Student: The target is a MoaD/ThiS family protein from an Anaerolineae bacterium: MNPFHPFPQSVDSALLQVGVRMANAMHVRVRIFATLLRHVPDLRPGTFLDMDLPQGATILDLIQRLQLPVEEVKVAFVNGRSRPFDWPLQEGDEVGLFPAIAGG

The starting design, our first reference, is a 76-residue minibinder: MSFFLVRADSSESGRRFAAFMNYADEQLERGREPADVLDSLAVIRDSQPLTRRQRRIVRRAMRAVRREARRRARAA

Computed backbone of the complex, before any changes:
Amino acid sequence: MNPFHPFPQSVDSALLQVGVRMANAMHVRVRIFATLLRHVPDLRPGTFLDMDLPQGATILDLIQRLQLPVEEVKVAFVNGRSRPFDWPLQEGDEVGLFPAIAGG
Amino acid sequence: MSFFLVRADSSESGRRFAAFMNYADEQLERGREPADVLDSLAVIRDSQPLTRRQRRIVRRAMRAVRREARRRARAA
């Protein structure tokens, strides 16, 4: 009897998400810093994560899409400038997400 | 070239502070407008409790950004 576990994976779905842009999607790049990285274990520190968002999506929508706890994100940068979380993102934006500096 | 690269100390707050500051330095190195980098540093200074040492580092970094802004204005 073979005890190995089959791995039914949706490889085609994962490849489509990586290789094909949706027609109505907006594409942004995200860097996630410091302790926020514990919520994105597959992301190598210092690298960009490519994200597809619906047109009109905000920084808050991005945070939620990444499944980051909103209360842990203190500051967001868009193209090097700090922005409030209701800031609408645009095609090609570079976003940096940071936790609070102090523990409390 | 680094304008105000900040070394992390051993504390978690120190590591988070250094990550923030070194990101700001990177933006200036990449040619982002010095005014935008200054605004980001001001957000750090004003929106979060910093240690006295961290506040001093932010002020020093802001001076370095202003020097770079003047240097770019002369080169234009």
């Amino acid at each position: 009897m073979n005890p190995f576990h089959p791995f039914p994976q949706s490889v085609d779905s994962a490849l489509l998400q990586v290789g094909v842009r949706m027609a109505n999607a907006m594409h942004v790049r995200v860097r996630i810093f410091a302790t926020l990285l514990r919520h994105v274990p597959d992301l190598r520190p210092g690298t960009f994560l490519d994200m597809d968002l619906p047109q009109g999506a905000t920084i808050l929508d991005l945070i939620q899409r990444l499944q980051l706890p909103v209360e842990e994100v203190k500051v967001a940068f868009v193209n090097g400038r700090s922005r409030p979380f209701d800031w609408p993102l645009q095609e090609g934006d570079e976003v940096g997400l940071f936790p609070a500096i102090a523990g409390g | 070239m680094s304008f105000f690269l900040v070394r992390a100390d051993s504390s978690e707050s120190g590591r988070r502070f250094a990550a923030f500051m070194n990101y700001a330095d990177e933006q200036l190195e990449r040619g982002r407008e010095p005014a935008d980098v200054l605004d980001s540093l001001a957000v750090i200074r004003d929106s979060q409790p910093l240690t006295r040492r961290q506040r001093r580092i932010v002020r020093r970094a802001m001076r370095a950004v202003r020097r770079e802004a003047r240097r770019r204005a002369r080169a234009a």

What does the site look like?

Tutor: The target's strands offer a hydrophobic patch of Phe33, Val75, Phe77 and Phe98, beside a loop running through Pro99 and Ile101. Its Arg31, Arg38, Lys74, Arg81 and Glu94 add charges. Two binder helices lie across this surface. All the structures are computed, so every effect on binding is a prediction rather than a measurement.

Student: The binder's Tyr23, in helix 1, touches target Phe33, Phe77 and Phe98. Its Ser40, in helix 2, touches target Phe77 and hydrogen-bonds to the Gly80 backbone. After Tyr23→Ala and Ser40→Lys, does it bind more or less tightly?

Tutor: Far less tightly, the prediction suggests, and no reliable binding pose emerges. Alanine probably gives up aromatic packing while lysine crowds the patch, but their effects cannot be separated.

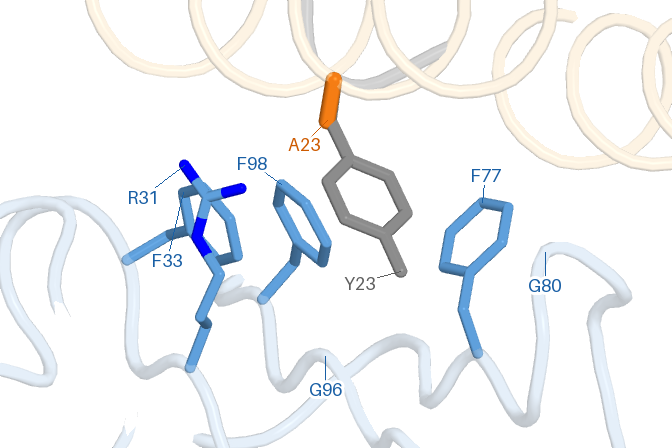
Tyr23→Ala overlaid on the reference pose near target Phe33, Phe77 and Phe98, with the old side chain gray, the new one orange and target residues blue. Dashes in these pictures mark polar contacts in a single prediction; the description keeps to bonds found in a majority of the models.

Student: In helix 1, Arg16 hydrogen-bonds to target Thr35 and the Ala100 backbone and lies against Pro99 and Ile101. Binder Phe17 also meets that isoleucine. Is Arg16→Met with Phe17→Leu a downgrade?

Tutor: Yes, a large predicted downgrade, with no dependable placement on the target. Methionine cannot reproduce arginine's hydrogen bonds, which is a plausible cause.

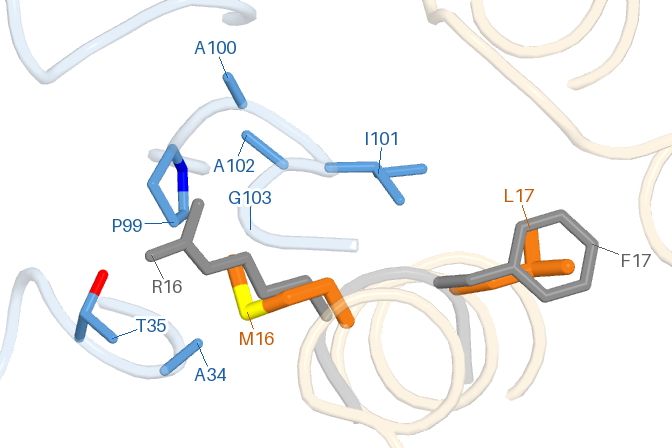
Arg16→Met and Phe17→Leu, with target Thr35, Pro99, Ala100 and Ile101.

Student: Phe20, in helix 1, contacts target Val75, Phe77, Phe98 and Ile101, while Asp39, in helix 2, forms a salt bridge with target Arg81. Following Phe20→Glu and Asp39→Tyr, how does binding compare?

Tutor: It is predicted to be far worse, and the pose becomes uncertain. Burying a charge among hydrophobic residues is probably costly, as may be removing the salt bridge.

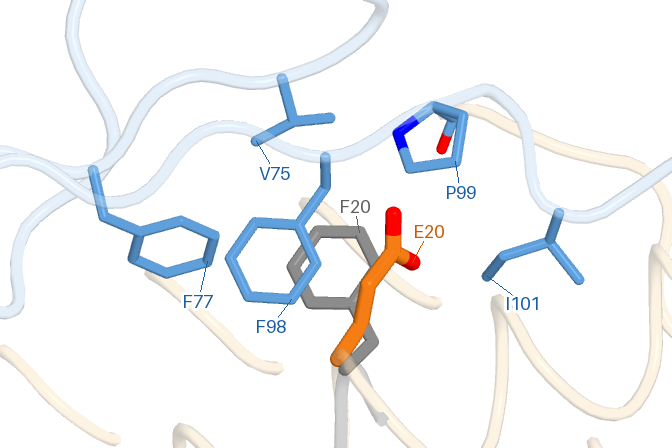
Phe20→Glu overlaid on the reference pose, with target Val75, Phe77, Phe98 and Ile101.

Student: Glu12, in helix 1, touches target Thr35, and Phe17 touches target Ile101. True or false: Glu12→Lys with Phe17→Leu would outperform the reference.

Tutor: True, it is predicted to bind better, and it becomes the reference. Both new side chains keep the same partners, so the contacts do not explain the gain.

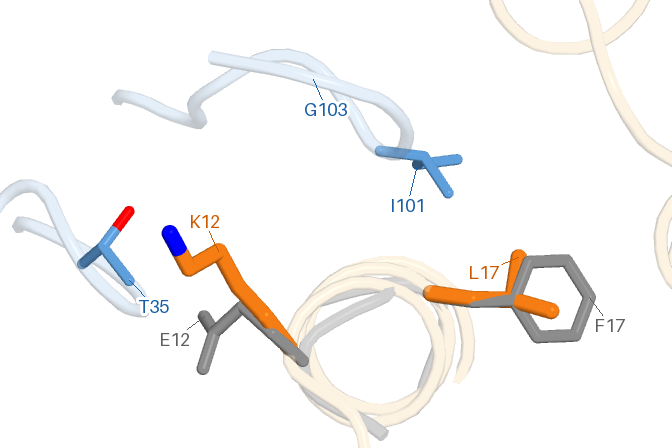
Glu12→Lys and Phe17→Leu, with target Thr35 and Ile101.

Student: Here Lys12 meets target Thr35, and Phe20 meets target Phe77 and Phe98. Is the binder worse after Lys12→Glu and Phe20→Tyr?

Tutor: No, modelled binding is far better, and both changes carry forward. Glu12 forms a salt bridge with target Arg38. Tyr20 touches target Val75, Phe77, Phe98 and Ile101 and hydrogen-bonds to the Pro99 backbone. Its hydroxyl plausibly anchors the ring, though either change could contribute.

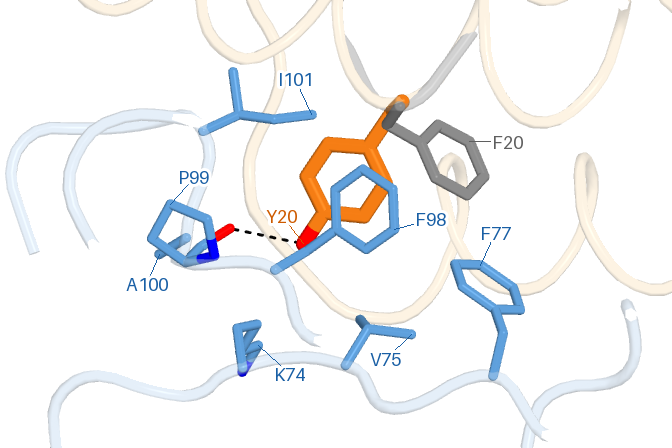
Phe20→Tyr, with target Val75, Phe77, Phe98, Pro99 and Ile101.

Student: Tyr20→Ala removes that ring. Arg32→Ile replaces a binder loop residue that touches target Asn79 and pairs with Glu94. Is binding tighter or looser?

Tutor: Much looser in the prediction, with no convincing complex. The likely costs are a gap over the patch and a missing salt bridge.

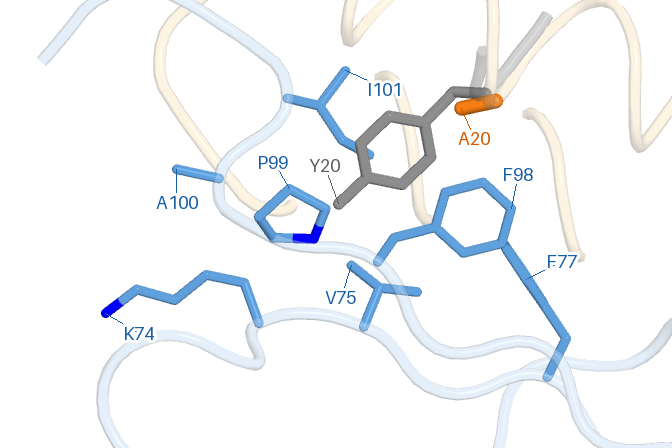
Tyr20→Ala, with target Val75, Phe77, Phe98 and Pro99.

Student: Ser13 and Leu17, in helix 1, both rest against target Ile101. Should Ser13→Arg with Leu17→Phe count as a downgrade?

Tutor: No, it is predicted to be a lateral move, so the reference stays. Both keep that contact and Arg13 reaches target Ala102, but binder Arg16 loses its hydrogen bond to target Thr35. Gains and losses may cancel.

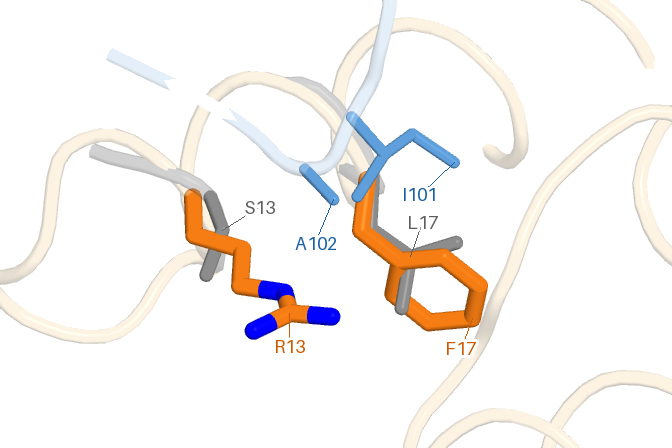
Ser13→Arg and Leu17→Phe, with target Ile101 and Ala102.

Student: Glu12 touches target Thr35 and pairs with Arg38, while Asp36, in helix 2, lies against target Arg81. How does the mutant with Glu12→Phe and Asp36→Ser compare?

Tutor: Its computed binding is far worse. Phe12 still meets target Thr35 but forms no salt bridge, and Ser36 only grazes target Gly80 and Arg81. Removing acids beside two target arginines probably weakens electrostatic attraction.

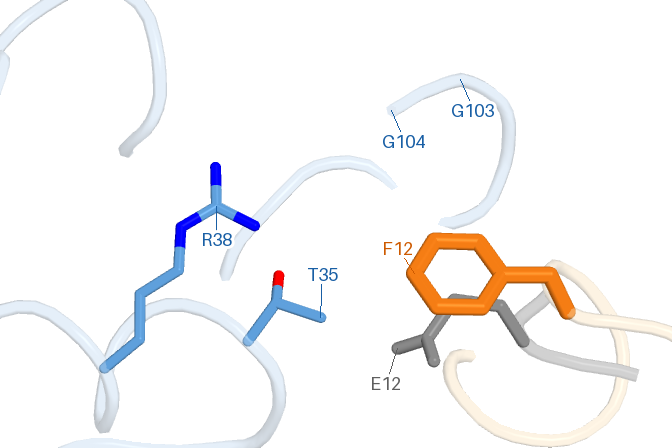
Glu12→Phe, with target Thr35 and Arg38.

Student: Arg32 pairs with target Glu94. Gln48, in a binder loop, touches target Lys74 and hydrogen-bonds to the Ile101 backbone. True or false: Arg32→Lys with Gln48→Glu would beat the reference.

Tutor: False, it is expected to fall far short. Lys32 loses the salt bridge despite keeping the charge, so arginine's reach may matter. Glu48 keeps the hydrogen bond but trades target Lys74 for Ala100, and could share the blame.

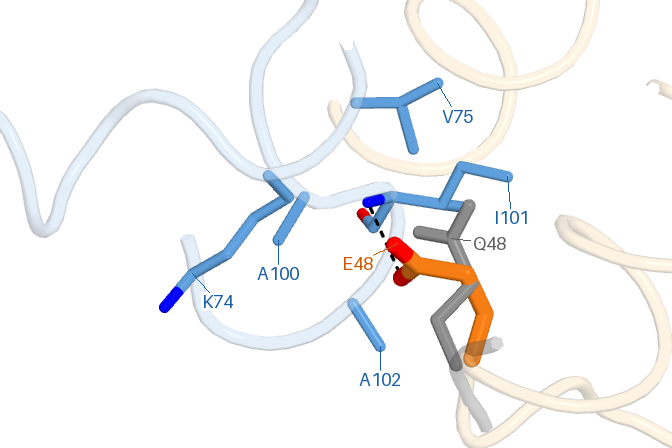
Gln48→Glu, with target Lys74, Ala100 and Ile101.

Student: In helix 1, Ser13 touches target Ile101 and Ala19 touches target Phe33. Is the binder worse after Ser13→Glu and Ala19→Leu?

Tutor: No, predicted binding is about the same, and the reference stands. Glu13 adds contact with target Ala102, and Leu19 with target Ala34. Binder Glu12 and Arg16 no longer pack against target Thr35, perhaps offsetting that.

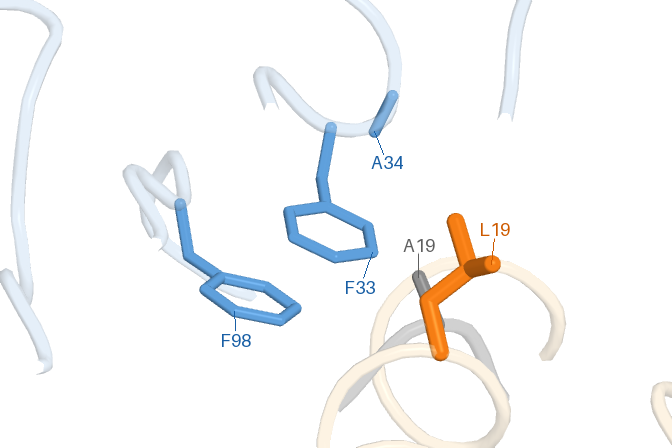
Ala19→Leu, with target Phe33, Ala34 and Phe98.

Student: Tyr20 bonds to the target's Pro99 backbone, and Arg32 pairs with its Glu94. After Tyr20→Phe and Arg32→Glu, is binding stronger or weaker?

Tutor: Much weaker, by prediction. Phe20 keeps the hydrophobic contacts without the hydrogen bond, while Glu32 loses the salt bridge and hardly reaches target Asn79. Both losses may count, and target Glu94 may repel the new acid.

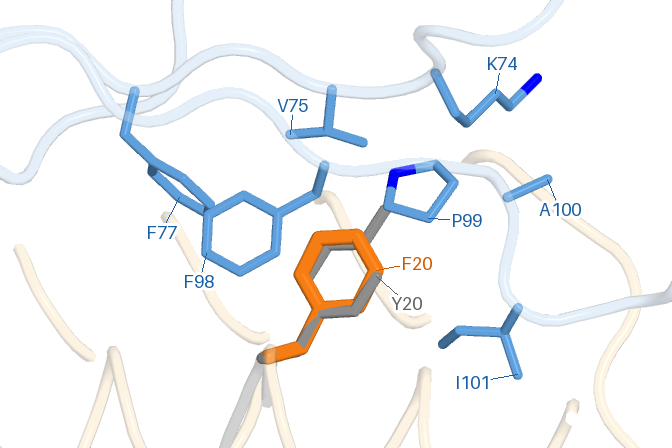
Tyr20→Phe, with target Val75, Phe77, Phe98 and Pro99.

Student: Ile44, in helix 2, sits against target Phe77, and Pro49, in the following loop, just brushes target Ala102. Is Ile44→Phe with Pro49→Glu a step down?

Tutor: Yes, a large one in the modelling. Phe44 meets target Ile101 instead, and Glu49 stays marginal. Binder Tyr20 loses its hydrogen bond to target Pro99 and its contact with Ile101, suggesting that the bulkier ring disturbs its seating.

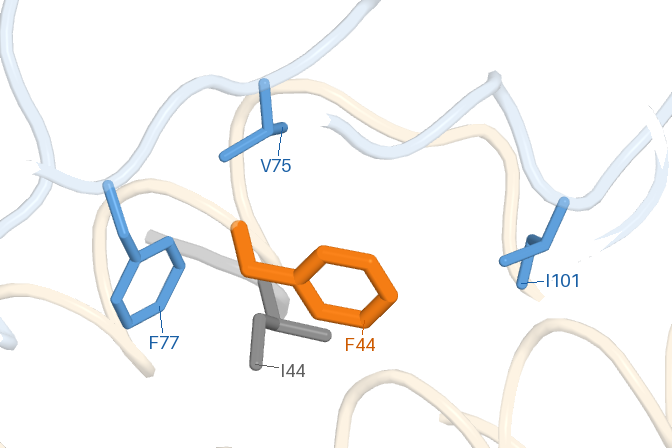
Ile44→Phe, with target Val75, Phe77 and Ile101.

Student: Tyr20 and Ser40 both touch target Phe77, and bond to the target backbone at Pro99 and Gly80, respectively. Where do Tyr20→Met and Ser40→Ala leave binding?

Tutor: Far below the reference, as computed. Both hydrogen bonds disappear. Ala40 still touches target Phe77, whereas Met20 keeps only target Val75, Phe98 and Ile101. A flexible hydrophobic chain may be a poor substitute for the ring.

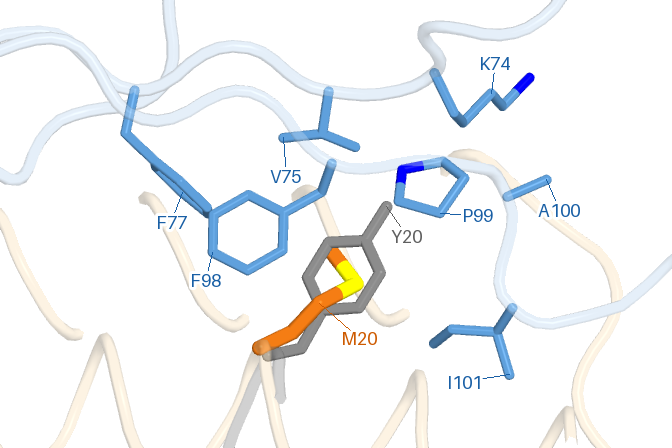
Tyr20→Met, with target Val75, Phe77, Phe98 and Ile101.

Student: Glu26, in helix 1, pairs with target Arg31, and Ser40 meets target Phe77 and Gly80. True or false: Glu26→Asp with Ser40→His would outperform the reference.

Tutor: False, it is predicted to do far worse. Asp26 loses the salt bridge, probably because it is shorter. His40 touches target Phe77 but makes no bond to Gly80. Binder Tyr23 and Gln27 also lose contact with that glycine, which could reflect crowding.

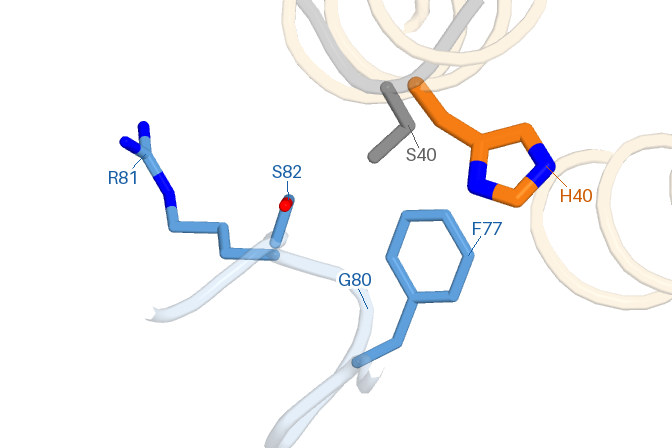
Ser40→His, with target Phe77, Gly80, Arg81 and Ser82.

Student: With Tyr20 on the target's hydrophobic patch and Arg32 paired with its Glu94, is the binder worse after Tyr20→Asn and Arg32→Glu?

Tutor: Yes, predicted binding is far worse, and no trustworthy pose remains. Asparagine is probably too small and polar for the patch, and the reversed charge may add to the cost.

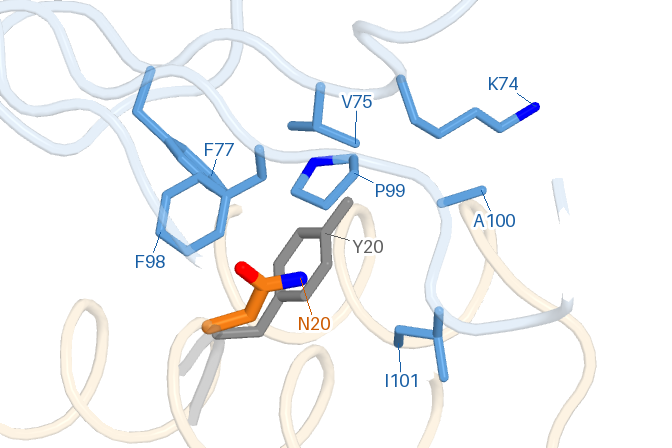
Tyr20→Asn overlaid on the reference pose, with target Val75, Phe77, Phe98 and Pro99.

Student: Leu17 touches target Ile101, while Ser40 touches target Phe77 and bonds to the Gly80 backbone. After Leu17→Met and Ser40→Ala, does the binder hold more or less tightly?

Tutor: More tightly, the prediction suggests, and this mutant becomes the reference. Both keep their packing partners, although Ala40 lacks the hydrogen bond. The contacts do not explain the gain, but methionine's flexibility or alanine's preference for helices might. Since Ala40 is tolerated here, Tyr20→Met looks the likelier culprit in their earlier pairing.

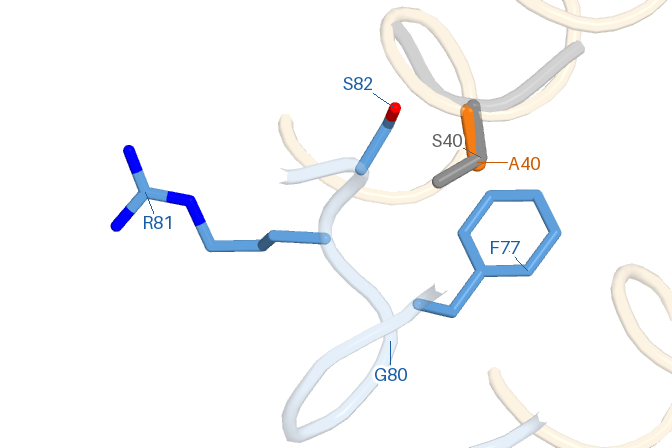
Ser40→Ala, with target Phe77, Gly80, Arg81 and Ser82.

Student: Which design is best overall?

Tutor: That mutant, which is predicted to bind far better than the start, with a confidently modelled interface. It carries Phe17→Met, Phe20→Tyr and Ser40→Ala: MSFFLVRADSSESGRRMAAYMNYADEQLERGREPADVLDALAVIRDSQPLTRRQRRIVRRAMRAVRREARRRARAA

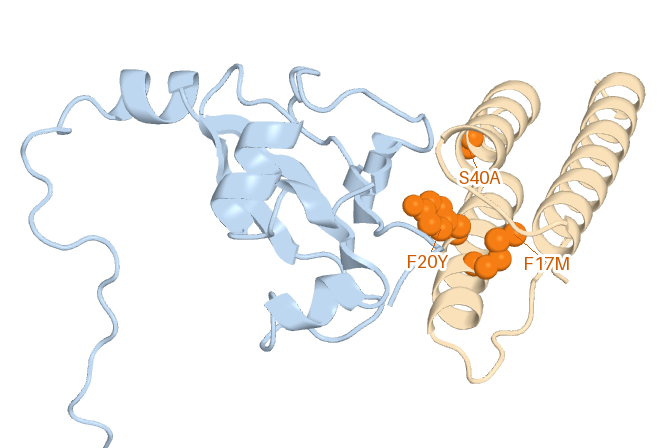
The final complex, with the target pale blue, the binder pale orange and side chains that differ from the start as orange spheres.

Student: So what does this target want from a binder?

Tutor: The predictions favor aromatic rings on its hydrophobic patch, supplied by binder Tyr20 and Tyr23, which also hydrogen-bond to the target backbone at Pro99 and Gly80. Around them, they favor a small residue at binder position 40, isoleucine at 44, and a hydrophobic side chain such as methionine at 17. Binder Arg16 bonds to target Thr35 and the nearby loop, while binder Glu12, Glu26, Asp36 and Arg32 pair with target Arg38, Arg31, Arg81 and Glu94, respectively. Binder positions 13 and 19 appear more permissive.

Because the changes come in pairs, these individual preferences are inferences. The predictions argue against removing either ring, adding bulk at 40 or 44, and shortening, neutralizing or reversing the charged side chains at 26, 32 and 36.